Student: The target is a DUF86 domain-containing protein from Sphingomonas, and the binder is a 93-residue minibinder.
Target sequence: MKSSDATDLDRCELILELIAHVERRLGSKSEAEFLNDKDEIDLTAFRLSAIGETSNKLSAALRERHPGIYAMRNIIAHDYSTLEAALVWRAATERLNHLKSVCATEIGRRSQ
Starting binder sequence: DDDDDDDDDDDDDDDFLERAVDRLYFRLVREFSEFLDEISGNSELVREAFSEYQRLVFSLFELLSEGVSEDKILAVDDEIADFRARFPSRASR

The predicted pose of the binder on its target:
Amino acid sequence: MKSSDATDLDRCELILELIAHVERRLGSKSEAEFLNDKDEIDLTAFRLSAIGETSNKLSAALRERHPGIYAMRNIIAHDYSTLEAALVWRAATERLNHLKSVCATEIGRRSQ
Amino acid sequence: DDDDDDDDDDDDDDDFLERAVDRLYFRLVREFSEFLDEISGNSELVREAFSEYQRLVFSLFELLSEGVSEDKILAVDDEIADFRARFPSRASR
């Protein structure tokens, strides 16, 4: 309990690392290319699932500082393996920016 | 000054063990992510690695539902450390 703030930093760092991997692999792909690449779909679903599991553990205090984080419920969902590939693409390309910003803010807040 | 506590009167074994499970999960996610980058392009191996990842994640969650103990954490830690050795991909470079 006393280390919940330090644990939030570890979670934010992992989330940012996973997002960076998603951006690196998908940044030059079209949706059509993604939908035809089963390995990329599976890898992206894995990373989204890990992002969701990790963000679900972020503390209540962090979530109160960032009320918009609740709008990312599909990132918090933990069963991307059953989602259609188009939903995986949308989550990976359109729905990570806010979480990325929250995590960067929290890491920067602690560094002060 | 006097409130500079160093936790020596507060021995939170359950919190420590649950944090250890979190660390194992972080390690597993990072190791699996790095391994997938190394084997990208080998679809059969990627599929096998993902199955093994899911099995290990299930083992971690079972620790939380069964009550966390140091012996069980060490057993899963050993499985995670041995994760890559269970794949023939080490010979396929």

Tutor: Everything we discuss here, complexes and effects alike, comes from computer models; no experiment has checked any of it.

Student: Trial 1 is V29I, in the binder's helix 1. What happens?

Tutor: Computed binding goes down, so the starting sequence remains the best design so far. V29 sits against L14, L18 and A50 of the target, a greasy patch. For I29 the model settles on no reliable placement, so there are no new contacts to compare. Isoleucine is just as greasy but larger, and the extra bulk may not fit here.

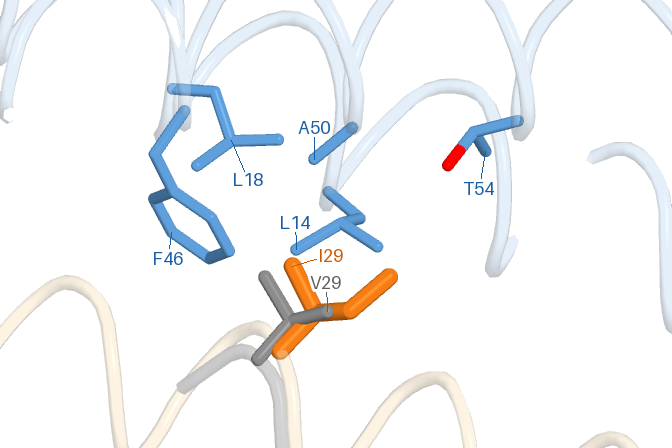
V29I, with the old side chain in gray, the new one in orange and target residues L14, L18, F46, A50 and T54 in blue. In every panel, a dashed line is a polar contact in that particular model; some don't hold up in repeat predictions, and the text doesn't count them.

Student: Trial 2 goes back to V29 and tests D37H, further along helix 1.

Tutor: The predicted effect is negative, and D37 stays. This aspartate forms salt bridges with three target arginines, R24, R25 and R47. The pose with H37 is too uncertain to read. A likely reason is charge: histidine is neutral or positive, so it cannot answer arginines as an acid does.

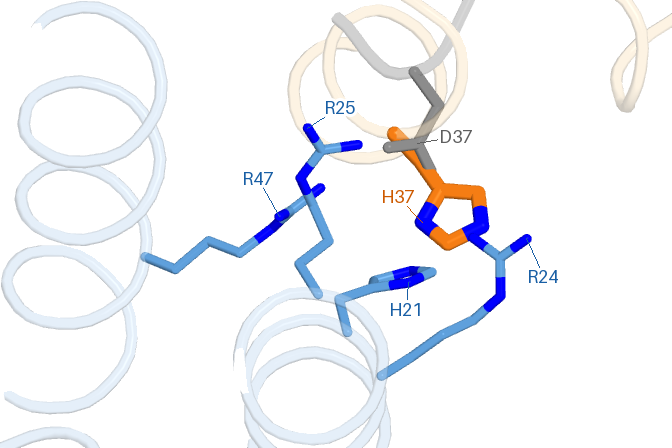
D37H beside target residues H21, R24, R25 and R47.

Student: Trial 3 changes two helix 1 residues at once, R30V and L36V.

Tutor: The pair ranks lower than the best design so far, which is kept. R30 makes a salt bridge with the target's E17, and L36 rests on L43 and F46. Neither valine is placed with confidence. Valine has no charge to offer E17 and is smaller than leucine, so either change could contribute, but the trial can't separate them.

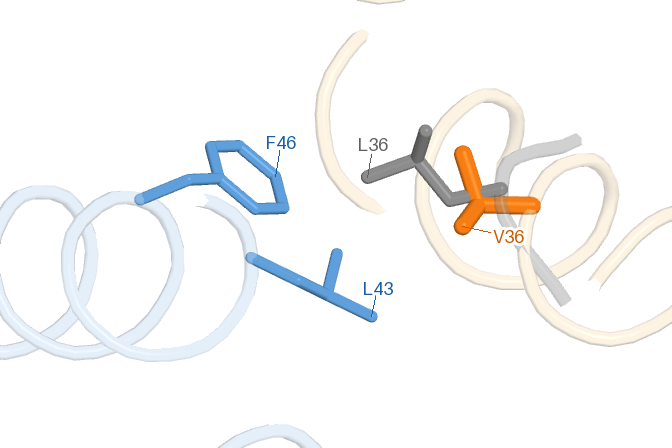
L36V, from the pair R30V and L36V, near target residues L43 and F46.

Student: Trial 4 pairs V29F in helix 1 with F61Y in helix 2.

Tutor: This combination is predicted to be damaging, and neither mutation is carried forward. V29 has the L14, L18 and A50 contacts described earlier, while F61 only grazes the target's E53. The model gives no dependable view of F29 or Y61. Phenylalanine may be too big for the space V29 fills, though F61Y could share the blame.

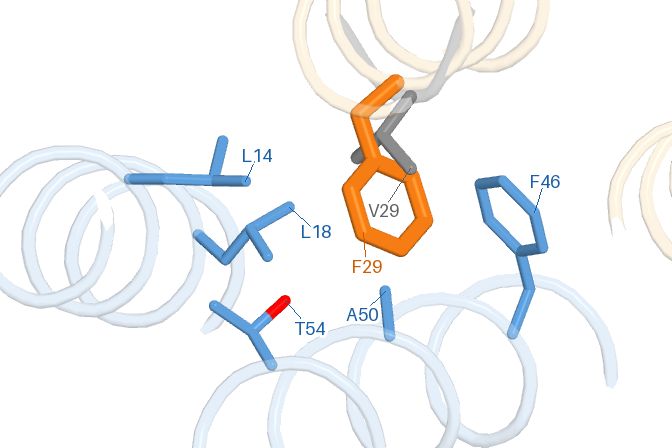
V29F, from the pair V29F and F61Y, with target residues L14, L18, F46, A50 and T54.

Student: Trial 5 is a single mutation in helix 1, Y25N.

Tutor: Binding is computed to weaken, so Y25 remains. In the starting design Y25 touches A50, E53 and T54 of the target only lightly, and N25 has no trustworthy pose. Asparagine is smaller and lacks the aromatic ring, which may cost what little contact there is.

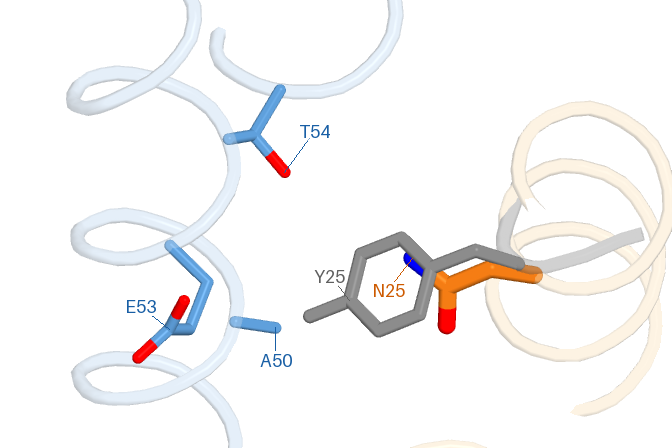
Y25N close to target residues A50, E53 and T54.

Student: Trial 6 moves to helix 2 with F50M.

Tutor: It is predicted to be tolerated: the design ranks about level with the best so far, which keeps its place and its F50. Both F50 and M50 lie against the target's F46. Methionine is also large and hydrophobic, which probably explains the near tie. Elsewhere, the binder's R19 loses its hydrogen bond to T7, with no clear effect on the ranking.

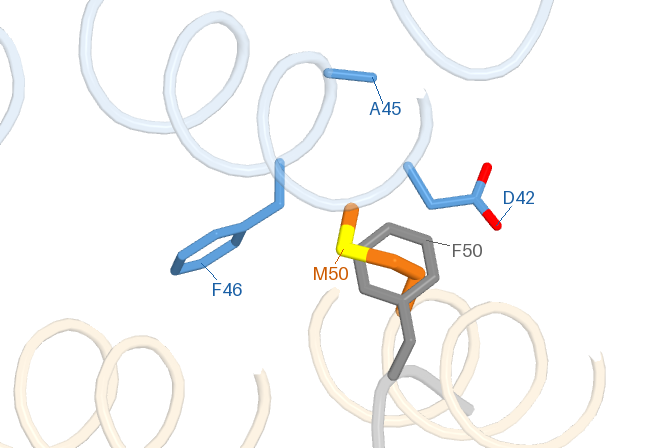
F50M facing target residues D42, A45 and F46.

Student: Trial 7 is F26E, in helix 1.

Tutor: The design ranks lower, and F26 is retained. That phenylalanine packs against D10, R11 and L14 of the target. E26 can't be placed with confidence. Glutamate brings a negative charge next to D10 and gives up a hydrophobic surface for L14. The nearby R11 might have welcomed an acid, but evidently that isn't enough in the model.

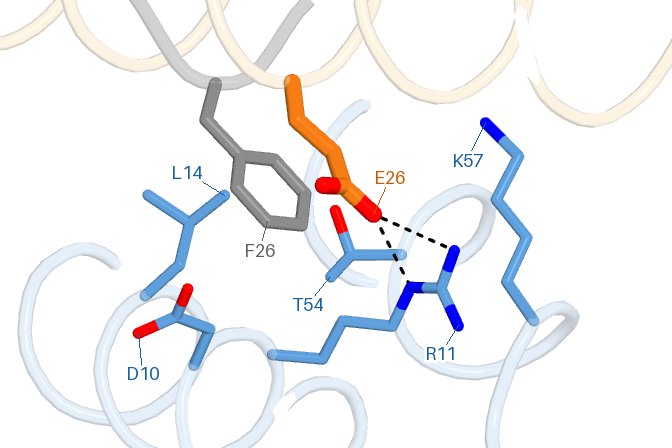
F26E among target residues D10, R11, L14, T54 and K57.

Student: Trial 8 returns to position 37 with D37E.

Tutor: Here the predicted effect is strongly positive, and the best design so far now carries E37. The salt bridges to the target's R24, R25 and R47 are all still there, and E37 also packs against R25 and L43. Glutamate keeps the negative charge on a longer side chain, which plausibly allows the added contact.

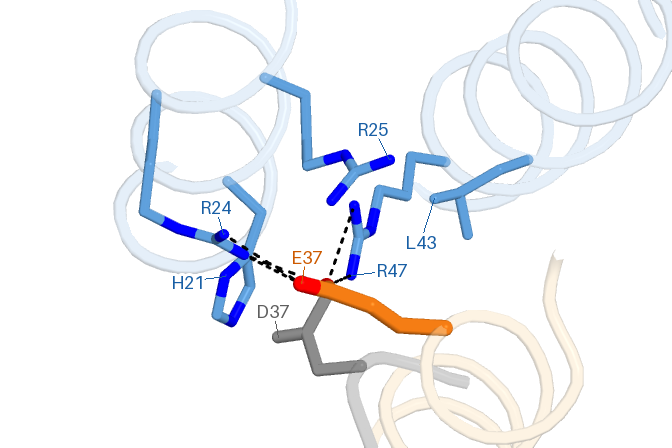
D37E surrounded by target residues H21, R24, R25, L43 and R47.

Student: Starting from the E37 design, trial 9 makes two helix 1 mutations, Y25F and V29T.

Tutor: Together they are predicted to be disadvantageous, so Y25 and V29 stay. F25 still packs on the target's E53 and adds T54. T29 keeps L14 and L18 but loses A50. Threonine is more polar than valine, a poorer match for a greasy patch, though losing tyrosine's hydroxyl could matter as well.

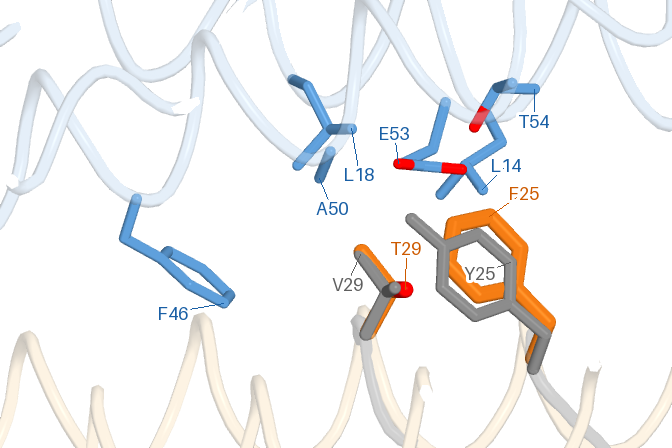
Y25F and V29T, with target residues L14, L18, F46, A50, E53 and T54.

Student: Trial 10 is Q54M, in helix 2.

Tutor: Computed binding drops, and Q54 is kept. The old glutamine makes only a faint contact with the target's Y80, and M54 holds no lasting contact with the target at all. That loss looks too small to account for the result, so the contacts leave it largely unexplained.

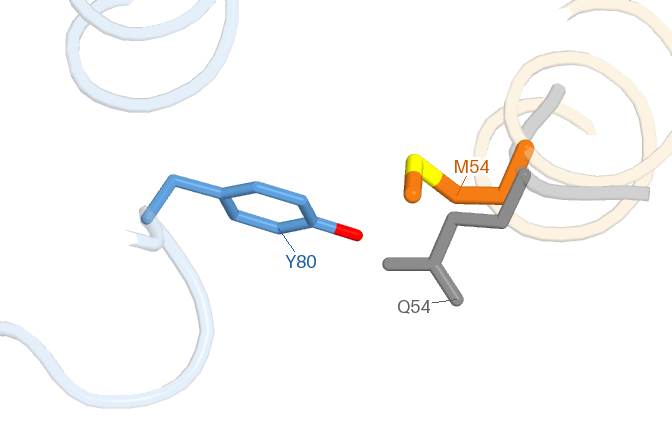
Q54M and target residue Y80.

Student: Trial 11 combines S33T in helix 1 with Q54L in helix 2.

Tutor: The pair ranks much lower, and both original residues remain. S33 hydrogen-bonds to the target's R47, while Q54 has just that faint touch on Y80. Neither replacement gets a reliable pose. Threonine can still hydrogen-bond but is bulkier than serine, so crowding near R47 is possible. The trial doesn't show which mutation does the harm.

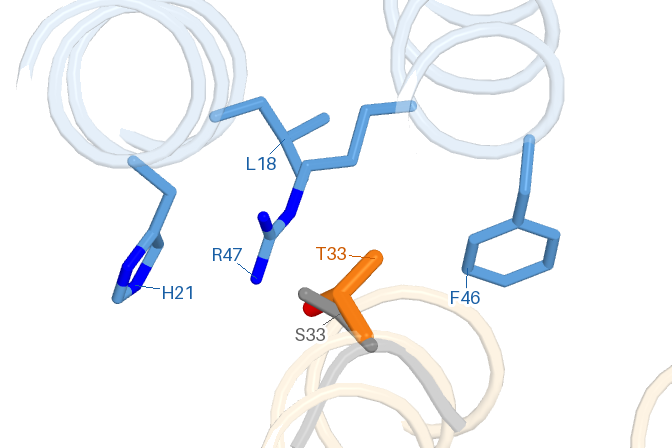
S33T, from the pair S33T and Q54L, near target residues L18, H21, F46 and R47.

Student: Trial 12 is E37Q in helix 1 together with N42W in the loop.

Tutor: This is predicted to be severely damaging, so the best design so far keeps E37 and N42. E37 holds the salt bridges to R24, R25 and R47 and packs on R25 and L43, whereas N42 barely meets the target's D39. No confident placement emerges for Q37 or W42. Glutamine is nearly the size of glutamate but uncharged, so lost charge is a likely factor, with W42 a possible second one.

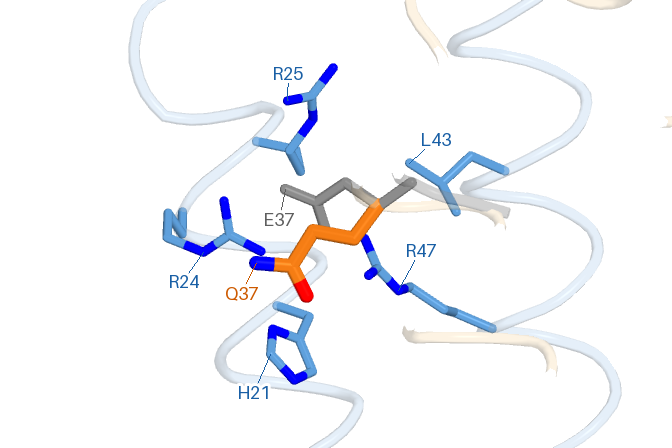
E37Q, from the pair E37Q and N42W, laid onto the earlier design's pose with target residues H21, R24, R25, L43 and R47.

Student: Trial 13 changes two helix 2 residues, F50Q and Y53L.

Tutor: The predicted effect is negative, and F50 and Y53 are kept. Both originals pack against the target's F46. L53 still does, but Q50 leaves F46 and only brushes D42. Swapping a hydrophobic ring for a polar side chain probably hurts beside F46, although Y53L may contribute too.

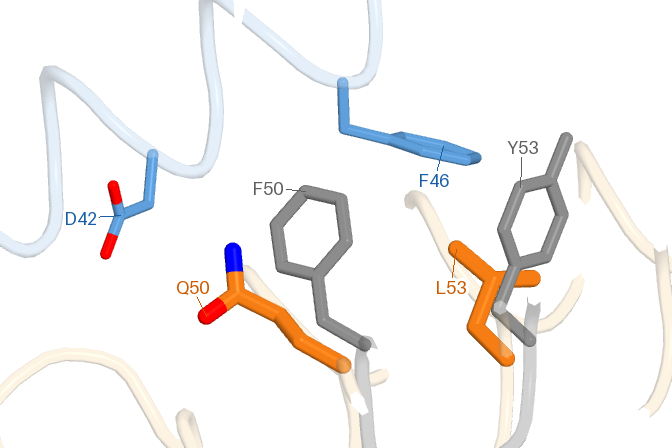
F50Q and Y53L, with target residues D42 and F46.

Student: Trial 14 joins V29M in helix 1 to Y53F in helix 2.

Tutor: It ranks below the best design so far, which doesn't change. M29 keeps A50 but gives up L14 and L18, while F53 still packs on F46, as Y53 does. The binder's F26 gains a contact with T54. The lost leucine contacts may explain the drop, but Y53F cannot be ruled out.

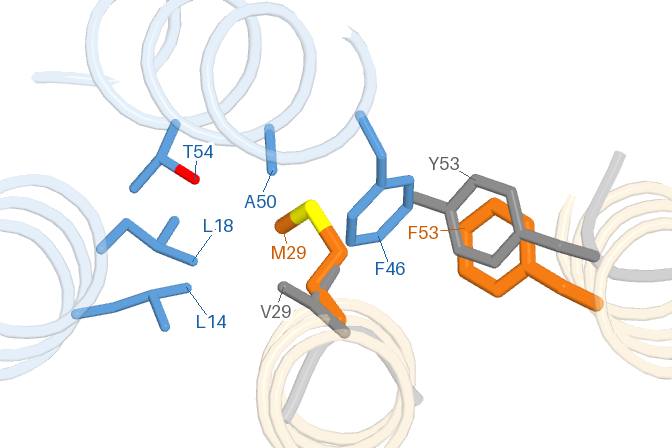
V29M and Y53F, with target residues L14, L18, F46, A50 and T54.

Student: Trial 15 brings V29I back, now with D22S, also in helix 1 and on the E37 background.

Tutor: Computed binding goes up, and the best design so far now has S22, I29 and E37. I29 keeps L14 and L18 and trades A50 for F46. D22 had salt bridges with the target's R11 and K57, and S22 makes no stable contact, so the gain comes despite that loss. The trial can't say which mutation helps, or why isoleucine does better here than in trial 1.

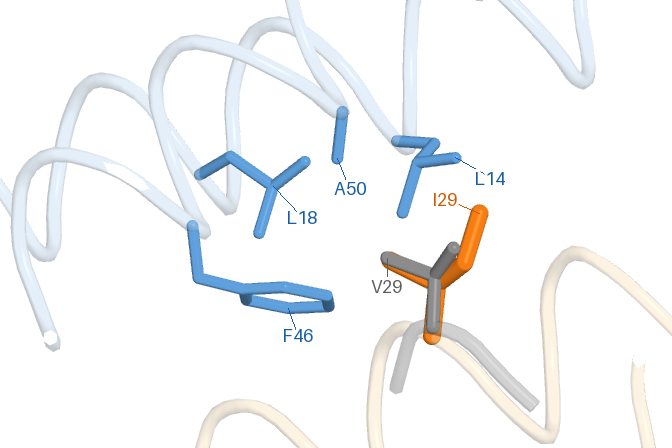
V29I, from the pair D22S and V29I, near target residues L14, L18, F46 and A50.

Student: Trial 16 is R19Q plus L36F, both in helix 1.

Tutor: The two together are predicted to be highly damaging, so R19 and L36 remain. R19 lightly touches S3, A6, T7 and D10 of the target, and L36 packs on L43 and F46. Neither new residue has a dependable pose. Glutamine gives up a positive charge near D10, and phenylalanine is bulkier than leucine; either could be responsible.

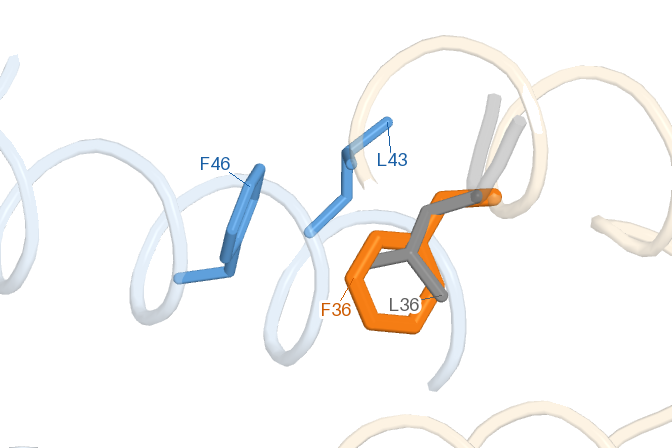
L36F, from the pair R19Q and L36F, with target residues L43 and F46.

Student: Trial 17 tests position 36 alone, with L36I.

Tutor: Computed binding falls sharply, and L36 stays. I36 still packs on L43 but loses F46. Other contacts shift as well: R23's salt bridge with D10 and S33's packing on F46 disappear, while I29 gains A50. Isoleucine is as greasy as leucine and similar in size, so its different shape may be the problem.

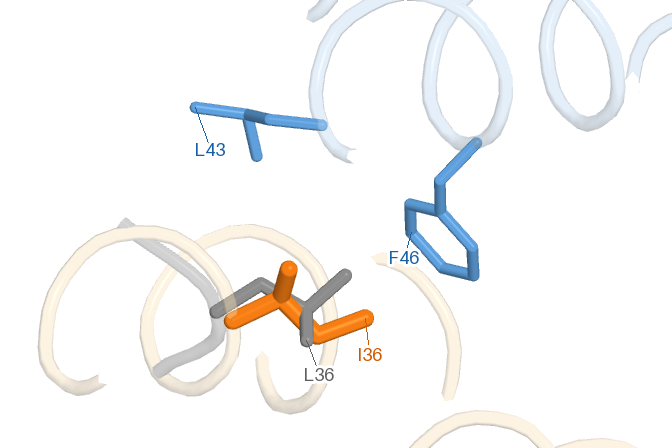
L36I against target residues L43 and F46.

Student: Trial 18 is a helix 1 pair, F26M and L36W.

Tutor: The pair is predicted to be advantageous, and both mutations join the best design so far. M26 keeps all of F26's contacts, with D10, R11 and L14. W36 holds L43 and F46 and adds D42, while I29 lets go of F46. Tryptophan's large aromatic surface plausibly accounts for the wider contact, but the credit can't be divided between the two.

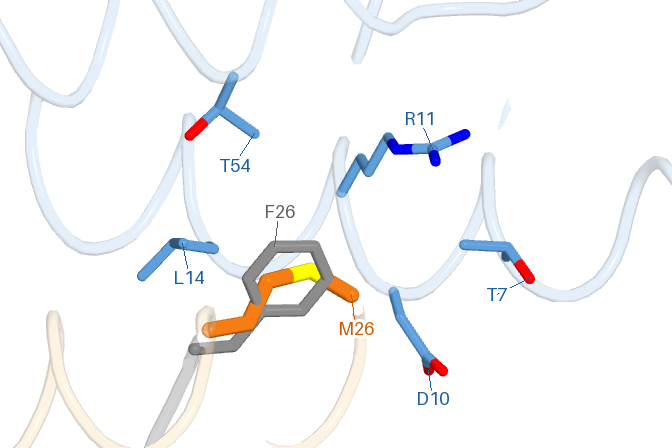
F26M, from the pair F26M and L36W, among target residues T7, D10, R11, L14 and T54.

Student: Trial 19 is I29Y, on that updated design.

Tutor: This mutation ranks far lower, so I29 is retained. Y29 still packs on L14, as I29 does, but the binder's Y25 loses its packing on E53. Tyrosine is larger and more polar than isoleucine, and may disturb its surroundings.

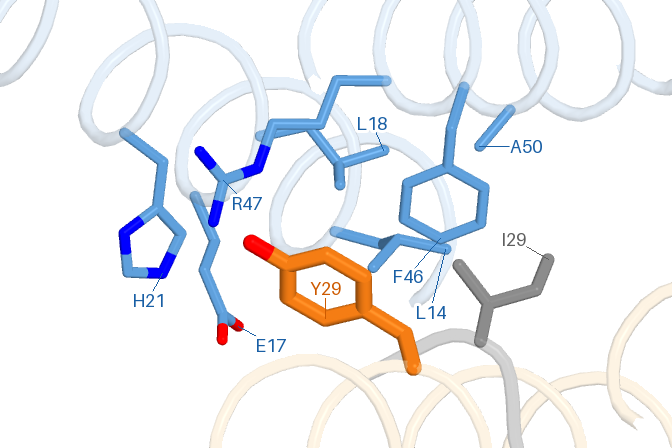
I29Y, with target residues L14, E17, L18, H21, F46, R47 and A50.

Student: Which design finishes on top?

Tutor: The one from trial 18, carrying D22S, F26M, V29I, L36W and D37E. It is predicted to be far better than the starting design, with a confident modelled interface.
Final binder sequence: DDDDDDDDDDDDDDDFLERAVSRLYMRLIREFSEFWEEISGNSELVREAFSEYQRLVFSLFELLSEGVSEDKILAVDDEIADFRARFPSRASR

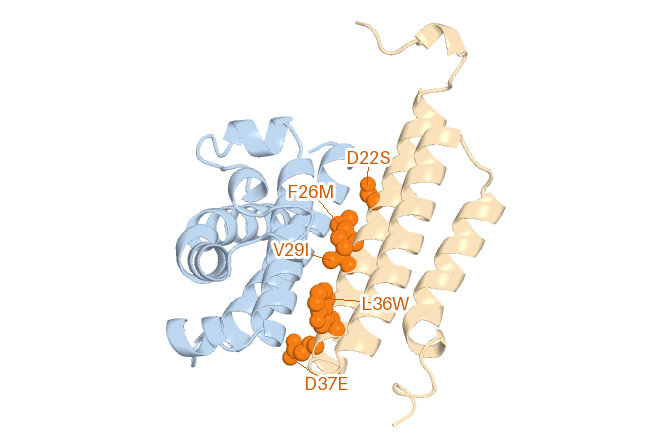
The whole final complex, with the target in pale blue, the binder in pale orange and the side chains that differ from the start as orange spheres.

Student: So what does this target want from a binder?

Tutor: The predictions favor a helix 1 that pairs charges at some positions and buries greasy side chains at others. Position 37 is the clearest case. It faces R24, R25 and R47 and wants an acid, with glutamate well ahead of aspartate. Histidine does worse, as does glutamine, though that was tested alongside N42W.

Position 36 meets L43 and F46, and in the final design D42. Tryptophan is favored there, though only as part of a pair. Isoleucine alone is strongly disfavored, and valine and phenylalanine sit in losing pairs, so neither greasiness nor size alone is enough.

Position 29 lies by L14 and suits a mid-sized aliphatic side chain. Isoleucine succeeds only in the later background with D22S, and tyrosine is clearly one to avoid. Position 26 accepts phenylalanine or methionine against D10, R11 and L14, but not glutamate. At position 25, tyrosine beside E53 is worth keeping, since asparagine does worse.

From helix 2, positions 50 and 53 cover F46. Phenylalanine and methionine rank about equally at 50, while glutamine appears only in a losing pair. Keeping Y53 is the cautious choice, as its replacements were tested only in pairs.

The final model also has R23 paired with D10, R30 with E17, and S33 hydrogen-bonded to R47. These look worth preserving, but no trial isolates them. Contacts are only a partial guide: D22S drops salt bridges in a pair that gains, and Q54M loses almost nothing yet ranks lower.